User: The target is an archaeal large ribosomal subunit protein, uL13: MSGMNIDGDNMILGRMANEVAQYLLAGQNVTIVNAEKVIITGNKENIFKRFKHRTDLSDRANPTHGPFFPKTPARIVRRTIRGMLPWRKPSGRAAYRRLRVFEGVPETLDGTDFTKIENADGARLGTHKIMRVDELSRYLRGE

The starting binder is this nanobody: DVQLVESGGGLVQPGGSLRLSCAASESITRKNILAWYRQGPGEQRELVAVILSGDRTNYADSVKGRFTISRDNAKNMVYLLMSNLRPEDTAVYYCNRNANAPWGQGTQVTVSS

Predicted starting complex, target first:
């Protein structure tokens, strides 16, 4: 089985997620590592506000209801990709099942060749404002 | 809205070669993800080859080293060059953007001694 193994380090979250969603819809299995090192472009305070607003819209007012919005790096990346899939259709759910996301690189993947997605690589940004997903995660968790 | 039409299938001997073509109704760019799939007799459709944004390619293990996907954006074409064909490659081959888009009729490839 052919799978894509993607190094998330310095990948722009939105661009990477869009590309990965299309890979998944085409039927490709995808593994993303180093989810905590994925980056988000833009003003840090605006990014914090936007993601904090999302977490506040969950069922936080009634903590006995369902899961809260994800705050860990791997889950933030997974949820971003899920948002780009046709979730209401079986094909979108099947695509989502082909996705694996990890913080760091798990031992079971030692020796695996990982690749970068050219269109999402932060190396092309020059002097843009960026924030890593691990920093966002710490903020959302109150750290 | 982009419609894709497959052609180039046929009967070929083991070890032979074929080039499949996929004609798009509208302009294709480097941002498009396009793929070849196949469905053998009594089997589920499977992904065979994909050409990704930036022209990066990936292949099913069963065809790696024998099949090559490529595209010509000026001609709105995607190709699958199949070499060293085996009887197990016998299938209807489909070109598509993703599994959600409508499927074309496909093109039959038959590898028989």
């Amino acid at each position: 089985m052919s799978g894509m193994n993607i190094d998330g380090d310095n990948m722009i979250l939105g661009r990477m997620a869009n590309e990965v969603a299309q890979y998944l819809l085409a039927g490709q299995n995808v593994t993303i590592v180093n989810a905590e090192k994925v980056i988000i472009t833009g003003n840090k305070e605006n990014i914090f506000k936007r993601f904090k607003h999302r977490t506040d819209l969950s069922d936080r007012a009634n903590p006995t209801h369902g899961p809260f919005f994800p705050k860990t790096p791997a889950r933030i990346v997974r949820r971003t990709i899920r948002g780009m899939l046709p979730w209401r259709k079986p094909s979108g759910r099947a695509a989502y099942r082909r996705l694996r996301v990890f913080e760091g690189v798990p031992e079971t993947l030692d020796g695996t060749d990982f690749t970068k997605i050219e269109n999402a690589d932060g190396a092309r940004l020059g002097t843009h404002k960026i924030m890593r997903v691990d920093e966002l995660s710490r903020y959302l968790r109150g750290e | 809205d982009v419609q894709l039409v497959e052609s180039g299938g046929g009967l070929v001997q083991p070890g032979g070669s074929l080039r499949l073509s996929c004609a798009a109704s509208e302009s294709i760019t480097r941002k498009n993800i396009l793929a070849w799939y196949r469905q053998g007799p009594g089997e589920q459709r499977e992904l065979v080859a994909v050409i990704l944004s930036g022209d990066r390619t990936n292949y099913a293990d069963s065809v790696k080293g024998r099949f090559t996907i490529s595209r010509d954006n000026a001609k709105n074409m995607v190709y699958l060059l199949m070499s060293n064909l085996r009887p197990e490659d016998t299938a209807v081959y489909y070109c598509n953007r993703n599994a959600n888009a409508p499927w074309g009729q496909g093109t039959q490839v038959t590898v028989s001694s």

Which site are we looking at?

Model: A mostly helical surface of the target, running from Asn18 to Gln28, with Ser2, Met4, Ser91 and Asn119 among its neighbours. Numbering is sequential along each chain, with no antibody scheme. All structures and outcomes here are computed, and none has been checked by experiment.

User: What happens with N58T in the nanobody's CDR2 and N98L in CDR3?

Model: The starting design has no reliable placement on the target, so neither asparagine has known partners. This mutant is predicted to bind worse. Its placement is also uncertain, so contacts offer no explanation.

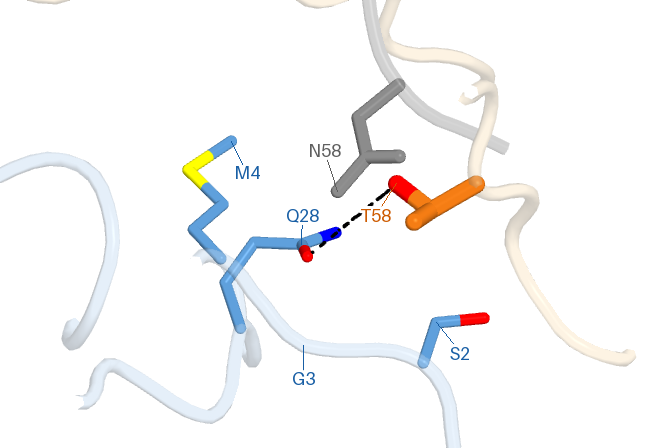
N58T near the target's Met4 and Gln28, with the old side chain gray, the new one orange and target residues blue. Here and below, any dashes link polar atoms that lie close in one sampled model; the text follows the consensus of the predictions, so the two can differ.

User: How about two tyrosines in CDR3, N98Y and A99Y?

Model: They replace small residues with no assigned contacts, and are predicted to impair binding. The rings may be too bulky for this short loop.

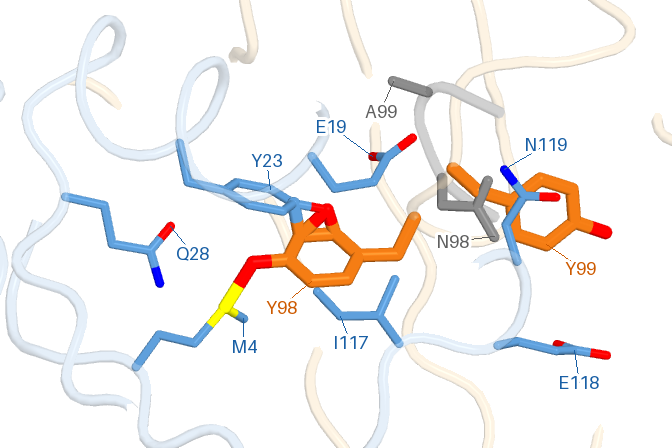
N98Y and A99Y near the target's Glu19, Tyr23 and Gln28, with the old binder overlaid on the new pose.

User: And N98L with V50A in CDR2?

Model: One removes an amide and the other trims a hydrophobic side chain, neither with known partners. The pair is predicted to diminish binding, and their effects cannot be separated.

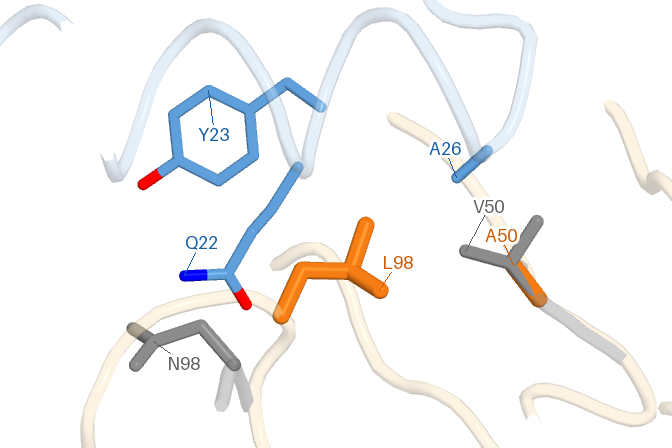
N98L and V50A near the target's Gln22, Tyr23 and Ala26, with the old binder overlaid.

User: What about N58F and A99F?

Model: These put aromatic rings in both loops, where contacts are undefined. The mutant is predicted to bind worse, and the added hydrophobic surface brings no settled interface.

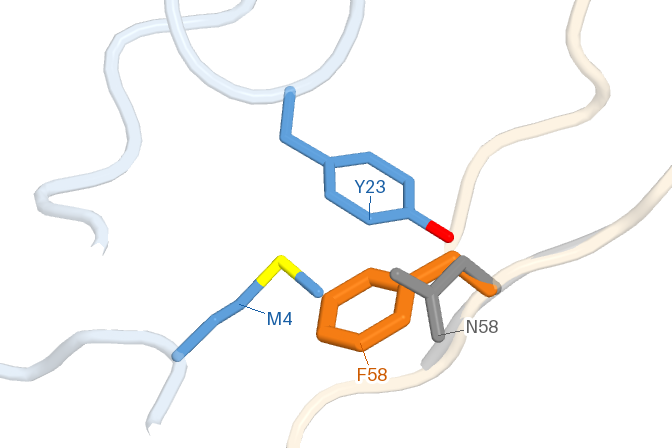
N58F near the target's Met4 and Tyr23, with the old binder overlaid.

User: Suppose Ala99 shrinks, with A99G, alongside Y59R in CDR2?

Model: Neither original residue has an identifiable partner. Together, the looser backbone and added positive charge are predicted to impair binding, for no clear structural reason.

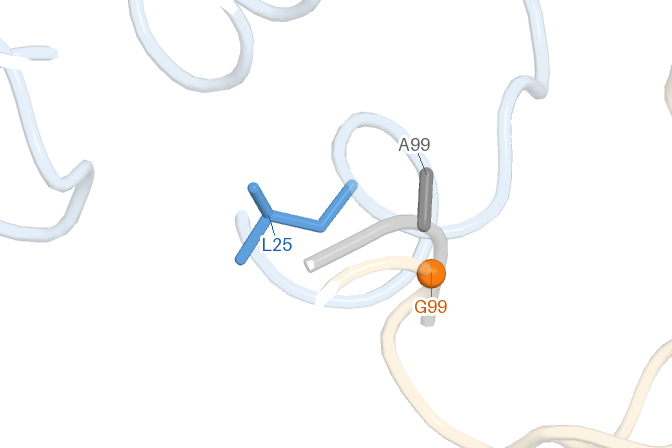
A99G near the target's Leu25.

User: What does N98F do alone?

Model: It swaps an amide with unknown partners for a nonpolar ring, and is predicted to diminish binding. Leucine and tyrosine here also belong to weaker mutants, so this position may prefer something small and polar.

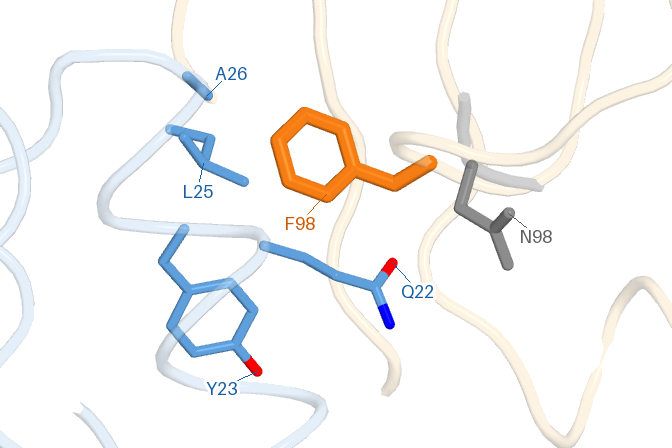
N98F near the target's Gln22, Tyr23, Leu25 and Ala26, with the old binder overlaid.

User: And L52E in CDR2?

Model: Leu52, whose contacts are unresolved, becomes acidic. The mutant is predicted to bind worse. Its placement stays uncertain, but a charge would be costly if this position is buried on binding.

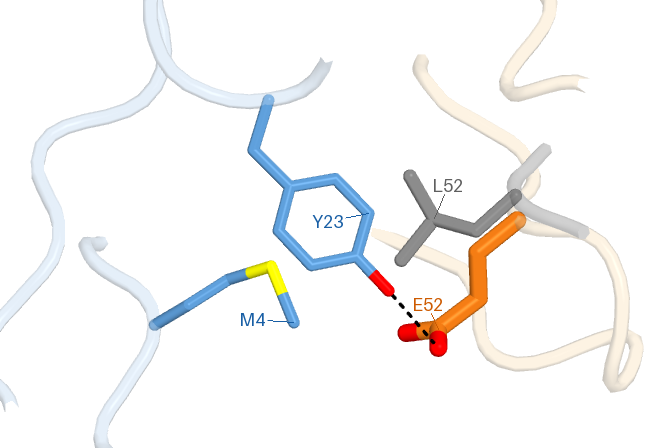
L52E near the target's Met4 and Tyr23.

User: How does N58T fare by itself?

Model: Threonine is polar like the unplaced Asn58, but branches close to the backbone. It is predicted to impair binding, perhaps because the amide's reach matters.

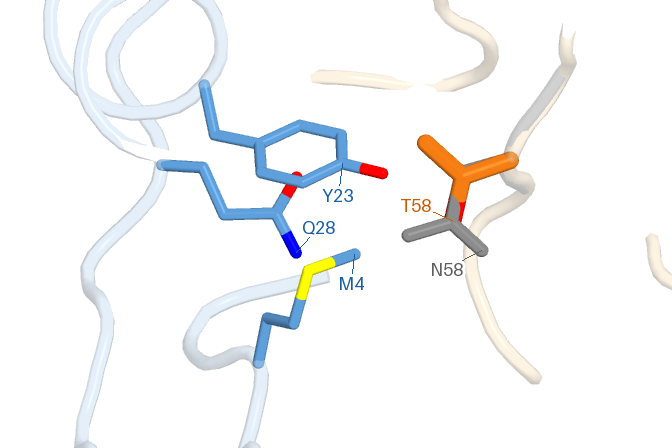
N58T near the target's Met4, Tyr23 and Gln28, with the old binder overlaid.

User: What about L52P?

Model: Proline restricts the backbone where Leu52 has no assigned contacts. Predicted binding is about the same, so the starting design stays. Unlike glutamate, proline is nonpolar, which may be why it is tolerated.

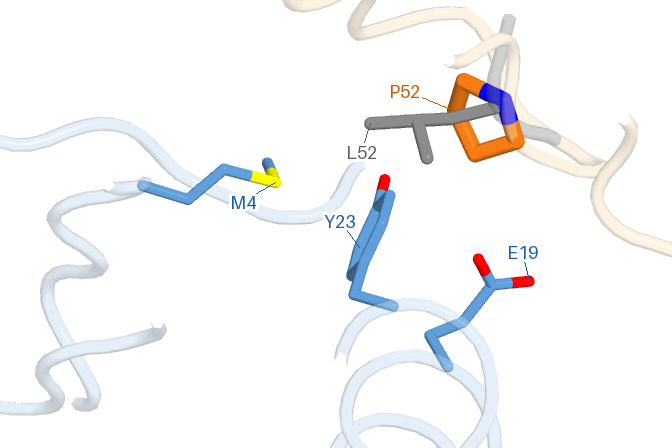
L52P near the target's Met4, Glu19 and Tyr23.

User: What if N58T comes with G54R, also in CDR2?

Model: That adds a long, positive side chain at a glycine with no known partner. The combination is predicted to diminish binding. N58T does so alone, leaving the arginine's role unclear.

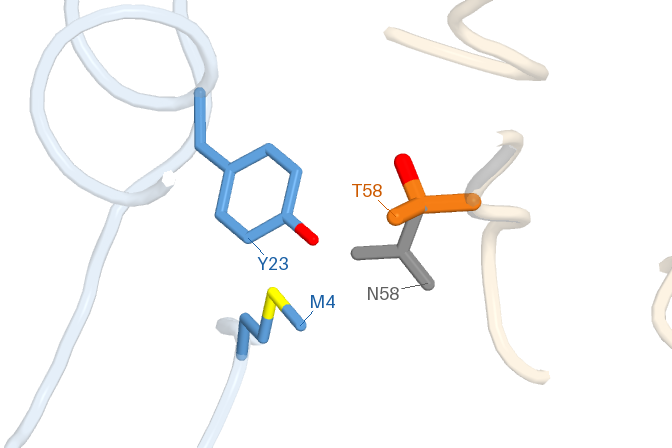
N58T near the target's Met4 and Tyr23, with the old binder overlaid.

User: And L52W with N58Q?

Model: Both enlarge residues whose contacts are undefined, keeping one hydrophobic and the other an amide. This mutant is predicted to bind worse. Crowding is possible, but no dependable structure shows it.

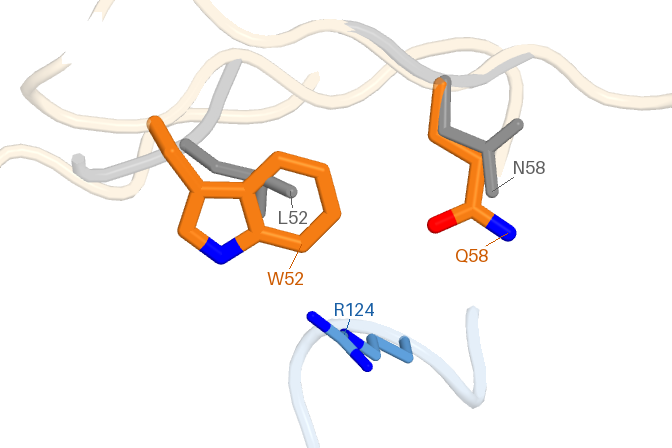
N58Q and L52W with the target's Arg124, the old binder overlaid.

User: How about G54R with N58S?

Model: Position 54 grows and position 58 shrinks, again without known partners. The pair is predicted to impair binding. Every mutant lacking Asn58 has fallen behind, which suggests keeping it.

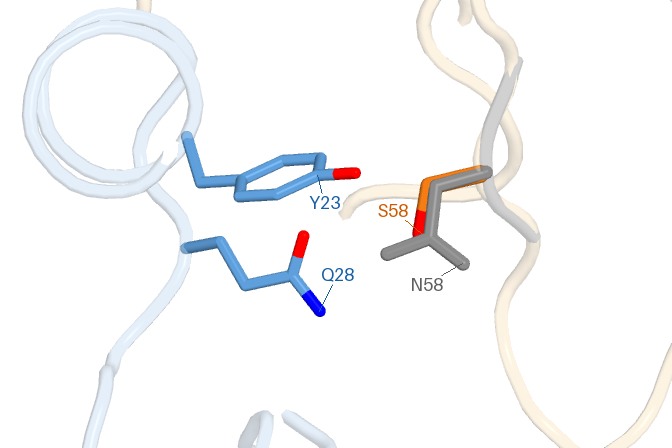
N58S near the target's Tyr23 and Gln28, with the old binder overlaid.

User: What does R30I do in CDR1?

Model: It replaces a positive residue of uncertain contacts with a hydrophobic one. Predicted binding is essentially unchanged, so that charge may matter little. The mutation is not kept.

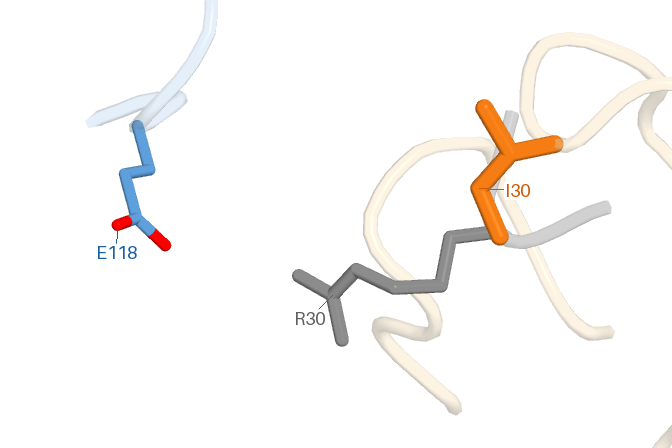
R30I near the target's Glu118.

User: And A101G in CDR3?

Model: It removes just a methyl group from a residue with no established partner. The mutant is predicted to bind far better and becomes the best design so far. The nanobody now has a definable position on the target, yet Gly101 makes no consistent contact. The effect is probably indirect: glycine permits backbone angles that alanine disfavours, which may help CDR3 fit.

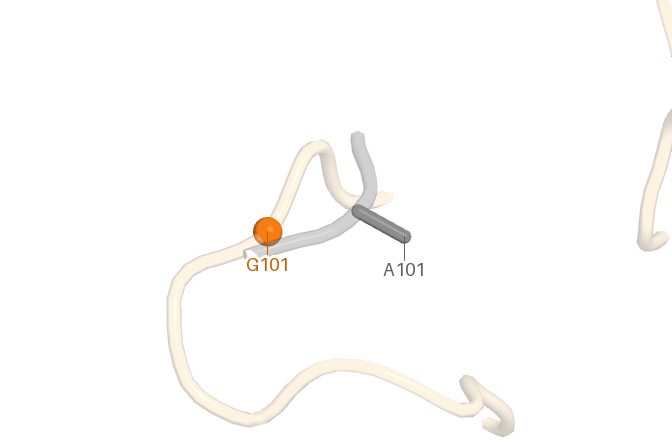
A101G with the old binder overlaid, and no target residue close enough to draw.

User: Building on that, what about L52F and S53V in CDR2?

Model: The nanobody's Leu52 rests against the target's Met4 and Tyr23, while its Ser53 hydrogen-bonds to the target's Glu19. Predicted binding stays about level, so neither mutation is kept. Phe52 retains only Tyr23, and Val53, lacking a hydroxyl, just grazes Glu19. The lost contacts may be dispensable, or offset by the larger ring.

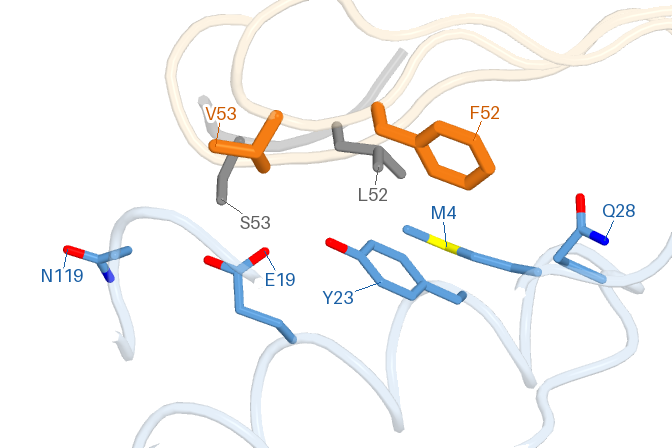
L52F and S53V near the target's Met4, Glu19 and Tyr23.

User: What happens with G54E and Y59L?

Model: Gly54 has no stable partner, and Tyr59 only brushes the target's Met1. The pair is predicted to boost binding and joins A101G in the best design so far. Glu54 lies against the target's Glu118 and hydrogen-bonds to the backbone of its Asn119, while Leu59 still just brushes Met1. The nanobody's Asn58 also gains contact with Met1, and its Arg97 forms a backbone hydrogen bond with the target's Ala26. These gains may outweigh the repulsion between the glutamates, though neither mutation is tested alone.

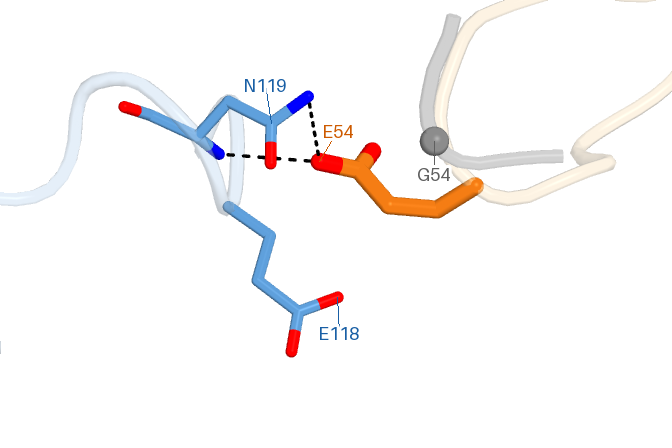
G54E near the target's Glu118 and Asn119.

User: And E54D with G101A?

Model: Glu54 touches the target's Glu118 and bonds to Asn119, while Gly101 has no lasting contact. These mutations are predicted to diminish binding and are dropped. Asp54 remains near Glu118's negative charge but loses the packing and hydrogen bond, probably because it is shorter. Ala101 gains no partner, and the bond from the nanobody's Arg97 to Ala26 disappears. Either mutation could be responsible.

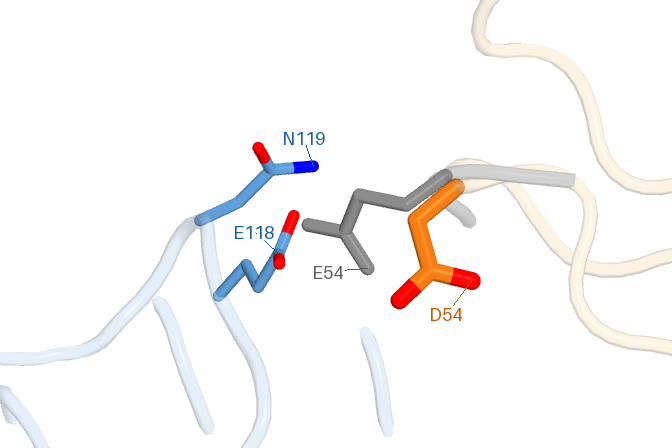
E54D near the target's Glu118 and Asn119.

User: What about S53R with L59Y?

Model: Ser53 hydrogen-bonds to the target's Glu19, and Leu59 lightly touches Met1. This mutant is predicted to improve binding, and both mutations are kept. The nanobody shifts, and Arg53 hydrogen-bonds to the target's Asn18, lies along Gln22 and makes a backbone hydrogen bond with it. The nanobody's Val50 gains Tyr23 and Ala26, and its Leu52 trades Met4 for Gln22, while its Ile33 leaves Tyr23 and its Leu47 leaves Gly27. The restored Tyr59 has no consistent contact, so arginine's reach is the likelier cause, though it is not isolated.

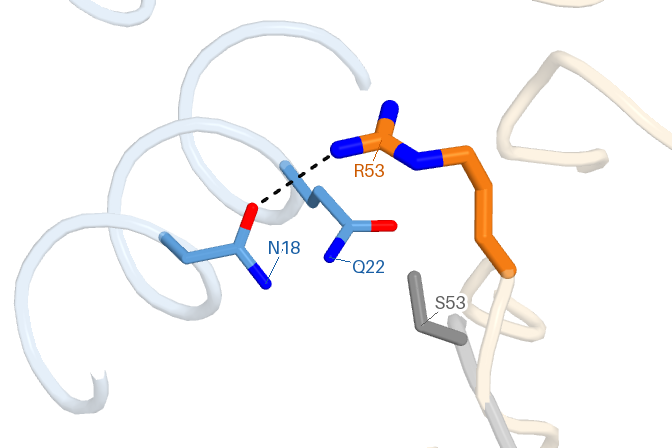
S53R near the target's Asn18 and Gln22, with the old binder overlaid.

User: Which design is best overall?

Model: The one carrying S53R, G54E and A101G: DVQLVESGGGLVQPGGSLRLSCAASESITRKNILAWYRQGPGEQRELVAVILREDRTNYADSVKGRFTISRDNAKNMVYLLMSNLRPEDTAVYYCNRNANGPWGQGTQVTVSS

It is predicted to bind far better than the starting design, with a confidently modelled interface.

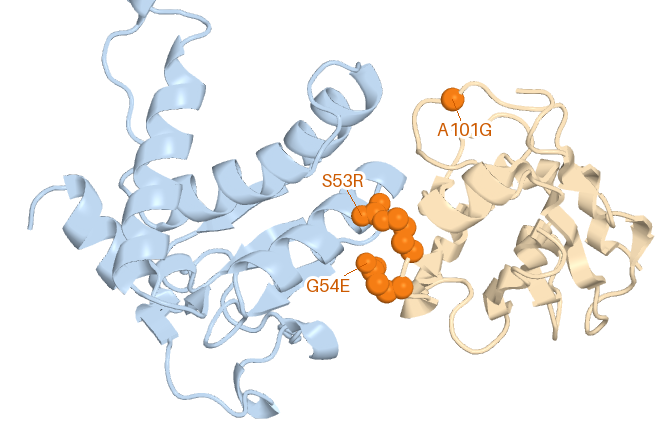
The final complex, with the target pale blue, the binder pale orange and side chains that differ from the start as orange spheres.

User: So what does this target want from a binder?

Model: The predictions favor hydrophobic cover over the target's Gln22, Tyr23 and Ala26, shared among the nanobody's Ile33, Leu47, Val50 and Leu52. Its framework Tyr37 also touches Ala26 and hydrogen-bonds to that backbone.

Around this core they favor polar side chains with enough reach. The nanobody's Arg53 and, after the shift, Glu54 bond to the target's Asn18 and Gln22. Its Arg56 forms a salt bridge with Glu19, perhaps offsetting Glu54's nearby like charge. Its Asn58 rests on Tyr23 and bonds to Gln28, and its Asp61 bonds to Ser2.

In CDR3 they favor small residues: Asn98 and Asn100 against the target's Ser91, Ala99 pairing backbones with the target's Leu25, and above all glycine at 101, despite its lack of steady contact.

They disfavor an acid at 52, phenylalanine at 98 and threonine at 58, all tested before the binder had a settled placement. Other replacements at 58 and 98, rings or glycine at 99, and aspartate at 54 also look unfavorable, but only from paired mutations.